The surface this nanobody covers is made of helices, loops and a little strand, with nonpolar side chains lying among polar and charged ones. It belongs to the AbiEi antitoxin C-terminal domain-containing protein of Duffyella gerundensis. All structures and binding effects described here are computed predictions, not laboratory measurements.

Target sequence: MSIQQQVARQVAATPPGKIIVSRDFPAWKSAPNGLSKALSRLVASGELARFAKGQFYRPKTGMFGQQQPTDSEKLRPLLFENGKRTGYITGLRLFNILGLTTQLSRTIEISRNSTKQNKKIGALEIIIIPSRAPVTDINIPYLEILDVVRALSRIPDTSLETTIARLRSLLKKNNAIEKETLINLALTYYPPATRYRLAHIISPLAPELEKRLRASLNPTSRFRIV

Starting nanobody: QVQLVESGGGLVQAGDSLRLSCAASGRTFGIYNAGWFRQAPGKERERVASISWDGDNTDYADSVKGRFTISRDNAKRTLYLQMNTLKPEDTAVYYCAAGLFGFFAYWGQGTQVTVSS

In silico complex, binder last:
Amino acid sequence: MSIQQQVARQVAATPPGKIIVSRDFPAWKSAPNGLSKALSRLVASGELARFAKGQFYRPKTGMFGQQQPTDSEKLRPLLFENGKRTGYITGLRLFNILGLTTQLSRTIEISRNSTKQNKKIGALEIIIIPSRAPVTDINIPYLEILDVVRALSRIPDTSLETTIARLRSLLKKNNAIEKETLINLALTYYPPATRYRLAHIISPLAPELEKRLRASLNPTSRFRIV
Amino acid sequence: QVQLVESGGGLVQAGDSLRLSCAASGRTFGIYNAGWFRQAPGKERERVASISWDGDNTDYADSVKGRFTISRDNAKRTLYLQMNTLKPEDTAVYYCAAGLFGFFAYWGQGTQVTVSS
Repeated sequence: MSIQQQVARQVAATPPGKIIVSRDFPAWKSAPNGLSKALSRLVASGELARFAKGQFYRPKTGMFGQQQPTDSEKLRPLLFENGKRTGYITGLRLFNILGLTTQLSRTIEISRNSTKQNKKIGALEIIIIPSRAPVTDINIPYLEILDVVRALSRIPDTSLETTIARLRSLLKKNNAIEKETLINLALTYYPPATRYRLAHIISPLAPELEKRLRASLNPTSRFRIV
Repeated sequence: QVQLVESGGGLVQAGDSLRLSCAASGRTFGIYNAGWFRQAPGKERERVASISWDGDNTDYADSVKGRFTISRDNAKRTLYLQMNTLKPEDTAVYYCAAGLFGFFAYWGQGTQVTVSS
């Protein structure tokens, strides 16, 4: 089977919209020039589309016209390294994704196990922020919740009361979210104001965890929910 | 944040059955509520079925009740949609979705289901 045929088969097997990088192909190491030519031919034929330098996607064909990758797929190279989670979307885009606001920004914040950077991917402006906590698959849902709590008063197009009620409902109803794990991450990695707000949110649900959060706060500090 | 990849779509005849699968990334799939949505040409995306994070609660659109069954296997990080007695009206792109706040935040790319008469 030729390099062209092997690459074409792998591209056809890839879900439309998923970002493909040259390293995803066996020929990356053995025949990099042949791989480059094969990818270019697939772009010329319309079976593949360039997203950015060294980044491609298989466009969806048919029903709704050609569609670009979702924001999550466009950002996948920043979210994973060698198949391991290293980043997640945070900030306004996360709050929009979670349904807490209707506002949307072309600037996307990525929290990562890395130093601060600015990048551009297509029309998207990316701000990479060092994560407060280690980013792992297990941590991600907790970090999303804690980032919401940290930004509680700054989420647009909603009220503080509404966001608190949604957080309480989530934590009450979803027993797979371990409240102790959430609290331990907050105690270890999040600032005092976040820990204060979290204590308020969980007080009707887990008074012992509330006490642990409050005990971590400087007794001379003044905090406000709002 | 979870990545979702659908499979199992295709072309079938009216009355046939088809099973869709959705593979989820990461070990935390089991904390997310999940669902299947579909979008036919010229129509808005509609909910087909949803299932709670533990699998204990399901809900279905009226148009598919009794014909479709949603299920999940959290150990395998997989969501399923069993579609029986398919009709031409079921022709659509089917999307797997997941979310934390009673809102489906994470979406797959979709899989085409075409039901010919």

Numbering runs sequentially along each chain, not by an antibody scheme. Mutations are always in the binder, and each mutant is built on and compared with the current lead, initially the starting nanobody.

Binder R27, in CDR1, has no stable contact with the target. Does R27I hurt binding?

Prediction: Yes, it hurts, and the mutant cannot be placed reliably on the target. The contacts offer no explanation, a reminder that an apparently idle residue is not always free to change.

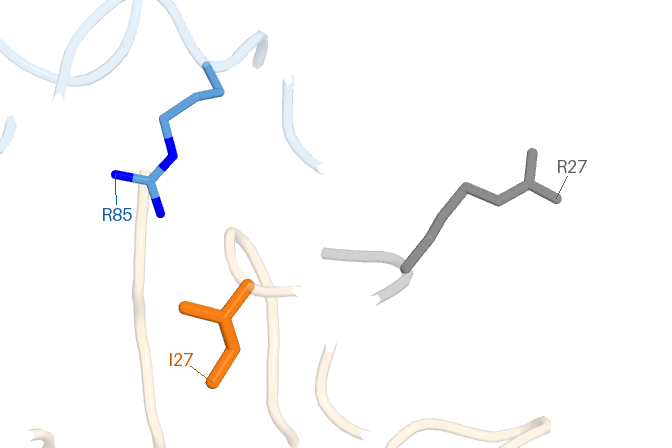
R27I overlaid on the lead's pose near target R85, with the old side chain gray, the new one orange and target residues blue. Only one of the repeated predictions is pictured each time, with dashes for its possible hydrogen bonds; the text follows the consensus of the predictions, so the two can differ.

In CDR1, I31 rests against target P141, A176 and I177, its backbone hydrogen-bonding to N174, while Y32 grazes target P141 and E144. How does I31Q with Y32K look for binding?

Prediction: Very poor, with no dependable pose. Polar glutamine may suit that nonpolar patch badly, but the lysine could also be responsible.

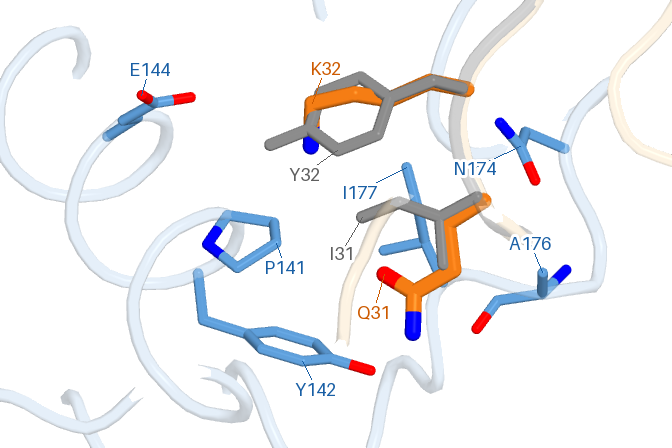
I31Q and Y32K overlaid near target P141, E144, A176 and I177.

Y32F removes the hydroxyl from that tyrosine, and F101G removes a CDR3 side chain nestled against target L98, R166, L167 and L170. Claim: this mutant binds better than the current lead. Agree or disagree?

Prediction: Disagree; it binds far worse, and its placement is uncertain. Stripping a ring from a leucine-rich pocket is the likelier cause, though neither mutation is isolated.

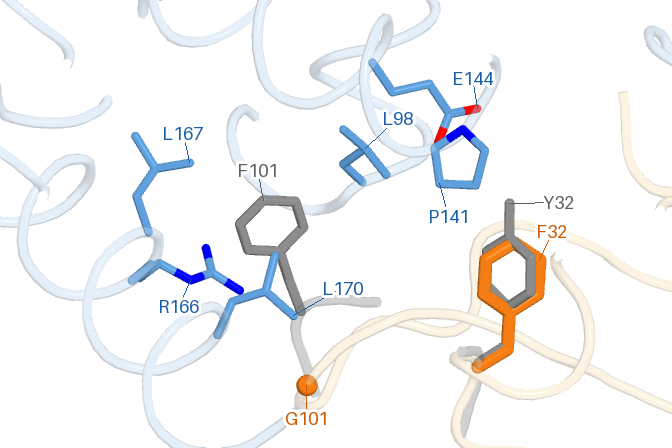
Y32F and F101G overlaid near target P141, L98, L167 and L170.

Beside F101 in CDR3, binder F103 lies against target L98 and G99. Does combining F101I with F103Y hurt binding?

Prediction: Yes, badly, and no convincing complex forms. Isoleucine's branching close to the backbone may fit the pocket poorly, or the added hydroxyl may lack a partner.

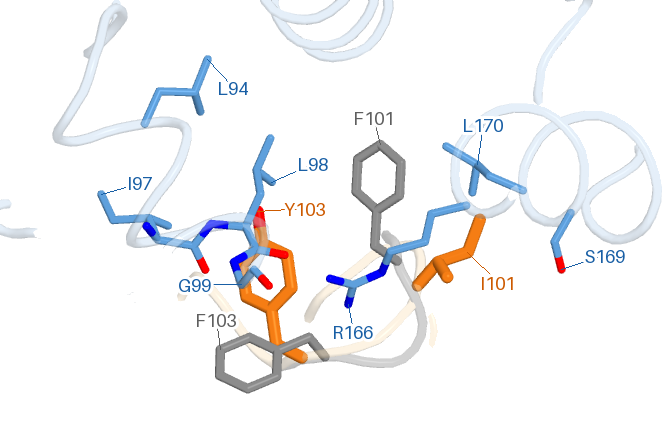
F101I and F103Y overlaid near target L98, G99, L167 and L170.

Binder Y32 only brushes target P141 and E144. How does Y32I look on its own?

Prediction: Poor; binding deteriorates and the pose becomes unreliable. Such light contacts hardly explain this, so the ring may help support the binder's own loops.

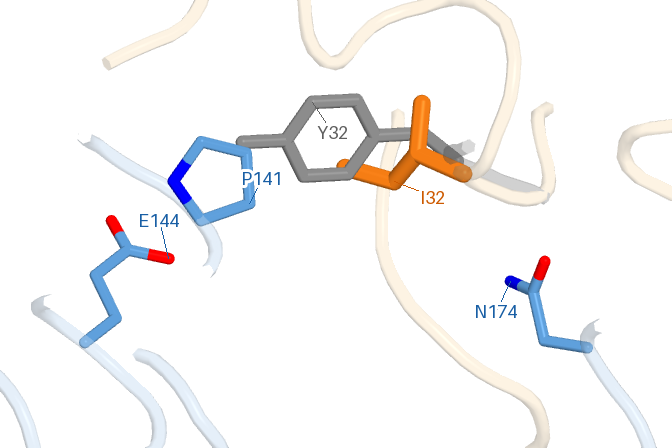
Y32I overlaid near target P141, E144 and N174.

G26, in CDR1, just reaches target D137, and G26K introduces a positive charge there. Claim: this mutant is the better binder. Agree or disagree?

Prediction: Disagree; it binds worse, without a trustworthy pose. The loop may need glycine's backbone freedom more than it needs a charge partner for the aspartate.

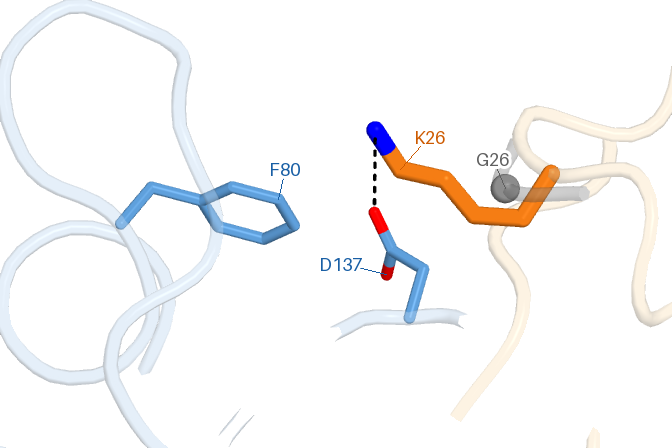
G26K beside target F80 and D137.

T28, also in CDR1, leans on target I138 and P141. Does T28N hurt binding?

Prediction: No, it helps. N28 keeps the P141 contact and trades I138 for a hydrogen bond to the backbone of target D137, which its amide is probably better placed to reach. This mutant becomes the current lead.

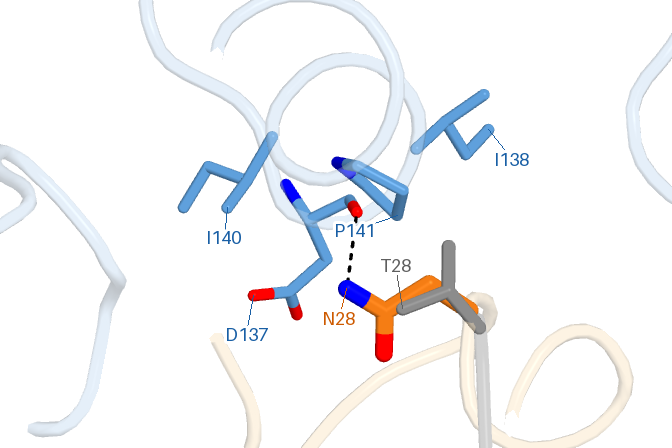
T28N among target D137, I138, I140 and P141.

I31V trims the residue on the target's P141, A176 and I177 patch. Y106D replaces a CDR3 tyrosine that rests on target I97 and hydrogen-bonds to E144. How does the pair look?

Prediction: Very promising; binding improves greatly. V31 keeps isoleucine's contacts, while D106 loses the hydrogen bond and scarcely reaches I97. Elsewhere, binder R27 gains a backbone hydrogen bond to target D137, binder Y32 settles on P141, and binder L100 meets target L98. Smaller side chains may let the loops seat more closely, but neither mutation can be credited alone. Both are carried forward.

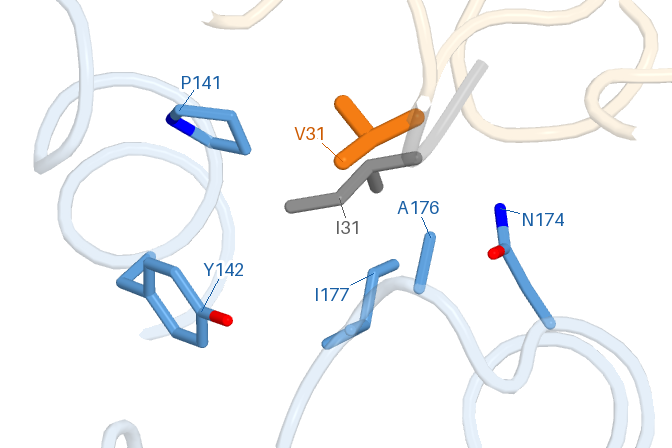
I31V against target P141, N174, A176 and I177.

F101H puts a different ring into the pocket of target L98, R166, L167 and L170. Claim: it binds better than the current lead. Agree or disagree?

Prediction: Disagree; it binds far worse and has no secure placement. Histidine's polar nitrogens are probably costly to bury among leucines.

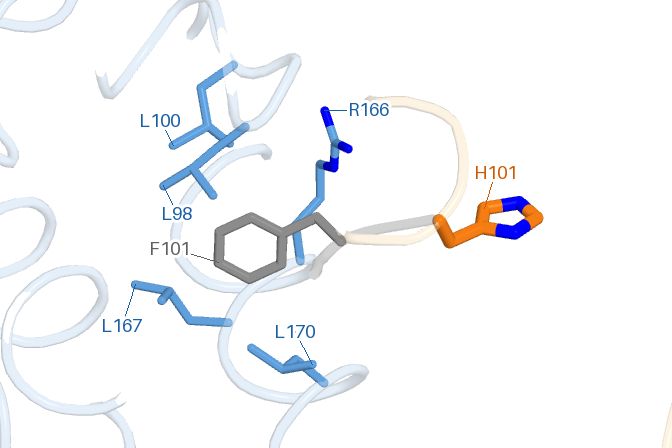
F101H overlaid near target L98, L100, R166, L167 and L170.

A105, in CDR3, presses its methyl group against target I97. Does A105G hurt binding?

Prediction: No, it helps. G105 only skims I97. In the framework, binder Q109 gains a backbone hydrogen bond to target Q67, while binder Q3 leaves target R76. Less bulk or a freer backbone may let the nanobody settle differently. A105G joins the current lead.

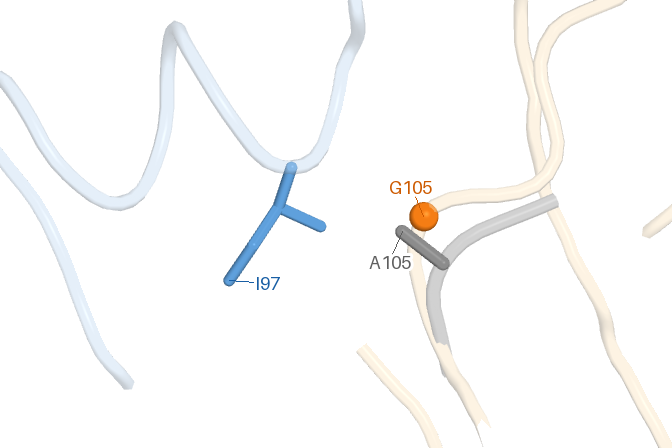
A105G next to target I97.

The CDR1 glycines G26 and G30 lightly touch target D137 and A176, respectively. How does G26I with G30S look?

Prediction: Very poor; binding deteriorates sharply. I26 lies against target D137 and I140, and S30 remains marginal. Binder Q3 switches its hydrogen bond from target S72 to R76, and binder N28 and L100 gain contacts, but binder Q1 loses packing against target E144 and binder S25 leaves target F80. Replacing either glycine may strain the loop in a way that new contacts cannot repay.

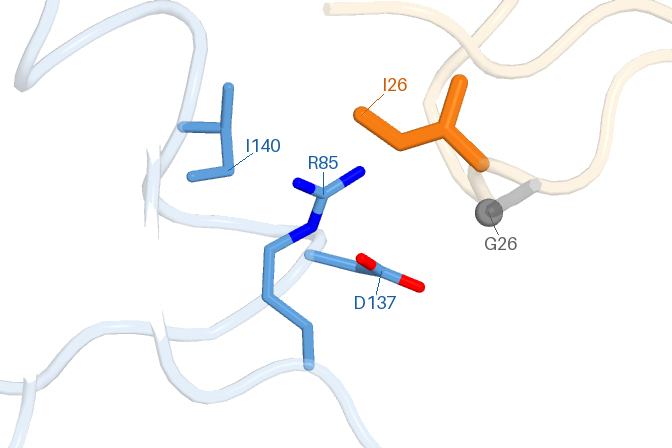
G26I near target R85, D137 and I140.

G105D puts an acid where the binder now skims target I97. Claim: this improves on the current lead. Agree or disagree?

Prediction: Disagree; it binds far worse. D105 contacts I97, but binder F103 loses that residue, and the hydrogen bonds from binder Q3 to target S72 and binder Q109 to target Q67 disappear. Since glycine also outperforms alanine here, crowding is a plausible cause, compounded by a charge against a nonpolar side chain.

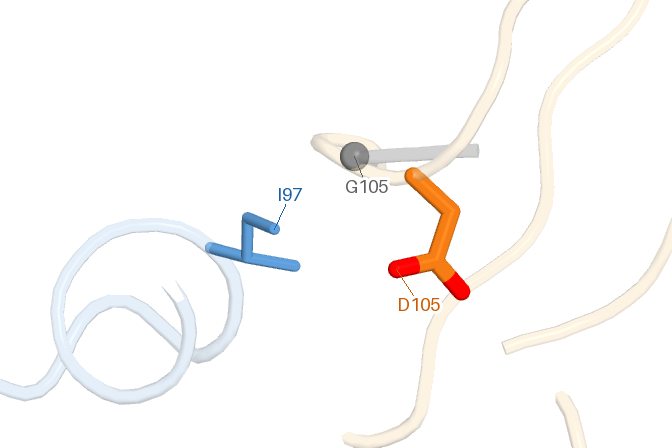
G105D beside target I97, with the lead overlaid on the mutant's pose.

Binder R27 now contacts target I138 and holds D137 through a salt bridge and a backbone hydrogen bond. V31 sits on target P141, A176 and I177. Does R27F with V31H hurt binding?

Prediction: Yes, severely, leaving no credible pose. Phenylalanine cannot form the salt bridge, and histidine may be too large or polar for the patch; either could suffice.

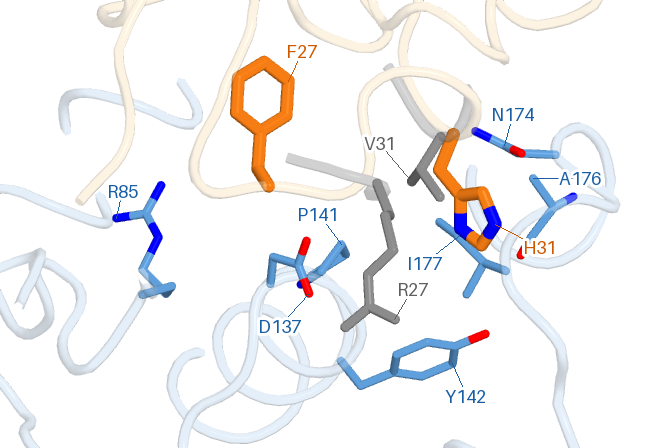
R27F and V31H overlaid near target D137, P141, A176 and I177.

In the current lead, Y32 lies against target P141. How does Y32T look?

Prediction: Very poor, and the binder's position becomes uncertain. Aromatic rings pack well on proline, and threonine, like isoleucine, probably cannot replace that broad face.

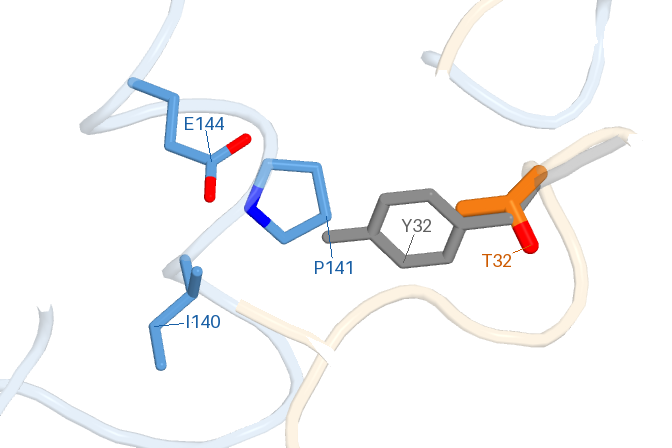
Y32T overlaid near target I140, P141 and E144.

V31N changes only the residue facing target P141, A176 and I177. Claim: it makes a better binder. Agree or disagree?

Prediction: Disagree; it binds far worse. N31 keeps the backbone hydrogen bond to target N174 but loses the nonpolar packing. The pose shifts, and binder R27 lets go of target D137. The patch seems to need a hydrocarbon side chain, which also fits the glutamine and histidine mutants.

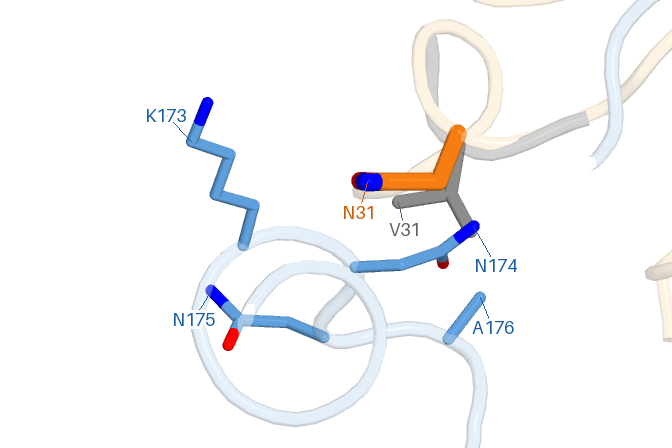
V31N near target K173, N174, N175 and A176, with the lead overlaid on the mutant's pose.

W53, in CDR2, covers target N174, N175 and A176. Does W53D hurt binding?

Prediction: Yes, it hurts. D53 hardly reaches that loop, while binder V31 loses packing on target A176 and binder R27 on target D137. Tryptophan's wide ring probably steadies this edge of the interface.

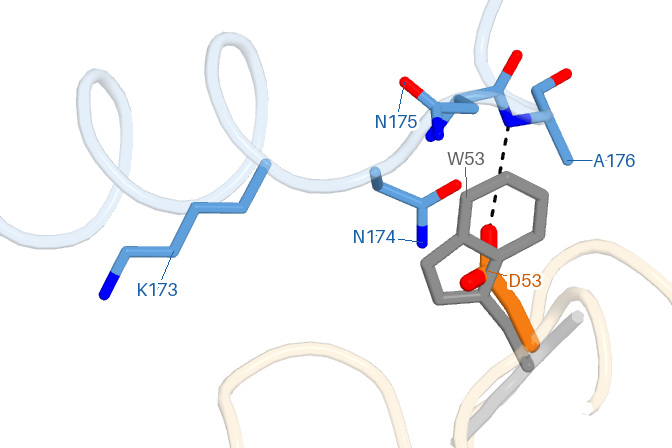
W53D beside target K173, N174, N175 and A176.

F101 fills the pocket of target L98, R166, L167 and L170, with a backbone hydrogen bond to R166. How does F101L look?

Prediction: Unremarkable, with binding essentially unchanged. L101 keeps those contacts and adds target L100. The binder's own L100 reaches target P141, and binder Q109 reaches target E73. The pocket apparently needs well-shaped nonpolar bulk, aromatic or not. The current lead keeps F101.

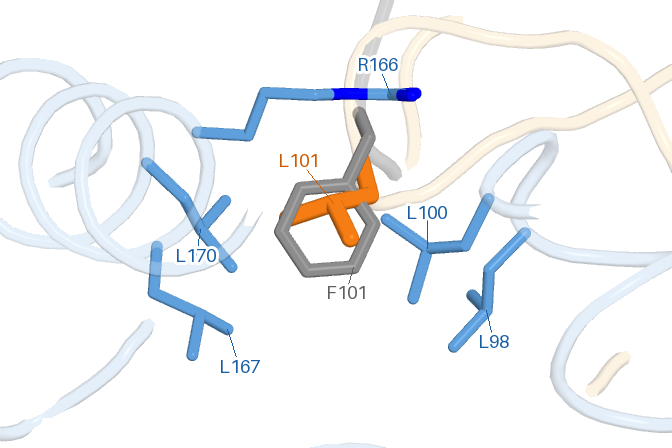
F101L among target L98, L100, R166, L167 and L170.

The best design overall carries T28N, I31V, A105G and Y106D. It is predicted to bind far better than the starting nanobody, and its interface is modelled with confidence.

Final nanobody: QVQLVESGGGLVQAGDSLRLSCAASGRNFGVYNAGWFRQAPGKERERVASISWDGDNTDYADSVKGRFTISRDNAKRTLYLQMNTLKPEDTAVYYCAAGLFGFFGDWGQGTQVTVSS

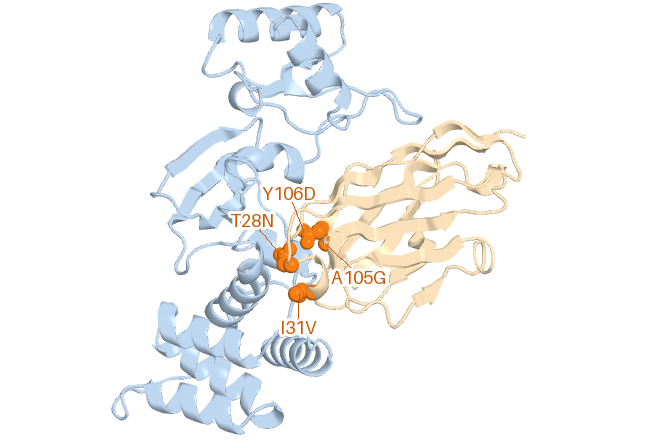
The final complex, with the target pale blue, the binder pale orange and side chains that differ from the start shown as orange spheres.

For this target, the predictions favor nonpolar anchors with hydrogen bonds around them. Binder position 101 suits phenylalanine or leucine in the pocket of target L98, L167 and L170, with binder F103 alongside. Position 31 suits a compact hydrophobic residue on target P141, A176 and I177, flanked by tyrosine at 32 and tryptophan at 53. Target D137 is best met by arginine at 27 and asparagine at 28. Near target I97, glycine is preferred at 105, while aspartate at 106 is supported only together with I31V. Framework Q1, Q3 and Q109 add hydrogen bonds, though their importance is untested.

The predictions argue against polar residues at 31 or 101, removing the ring at 32 or 53, an acid at 105, and replacing G26 or R27.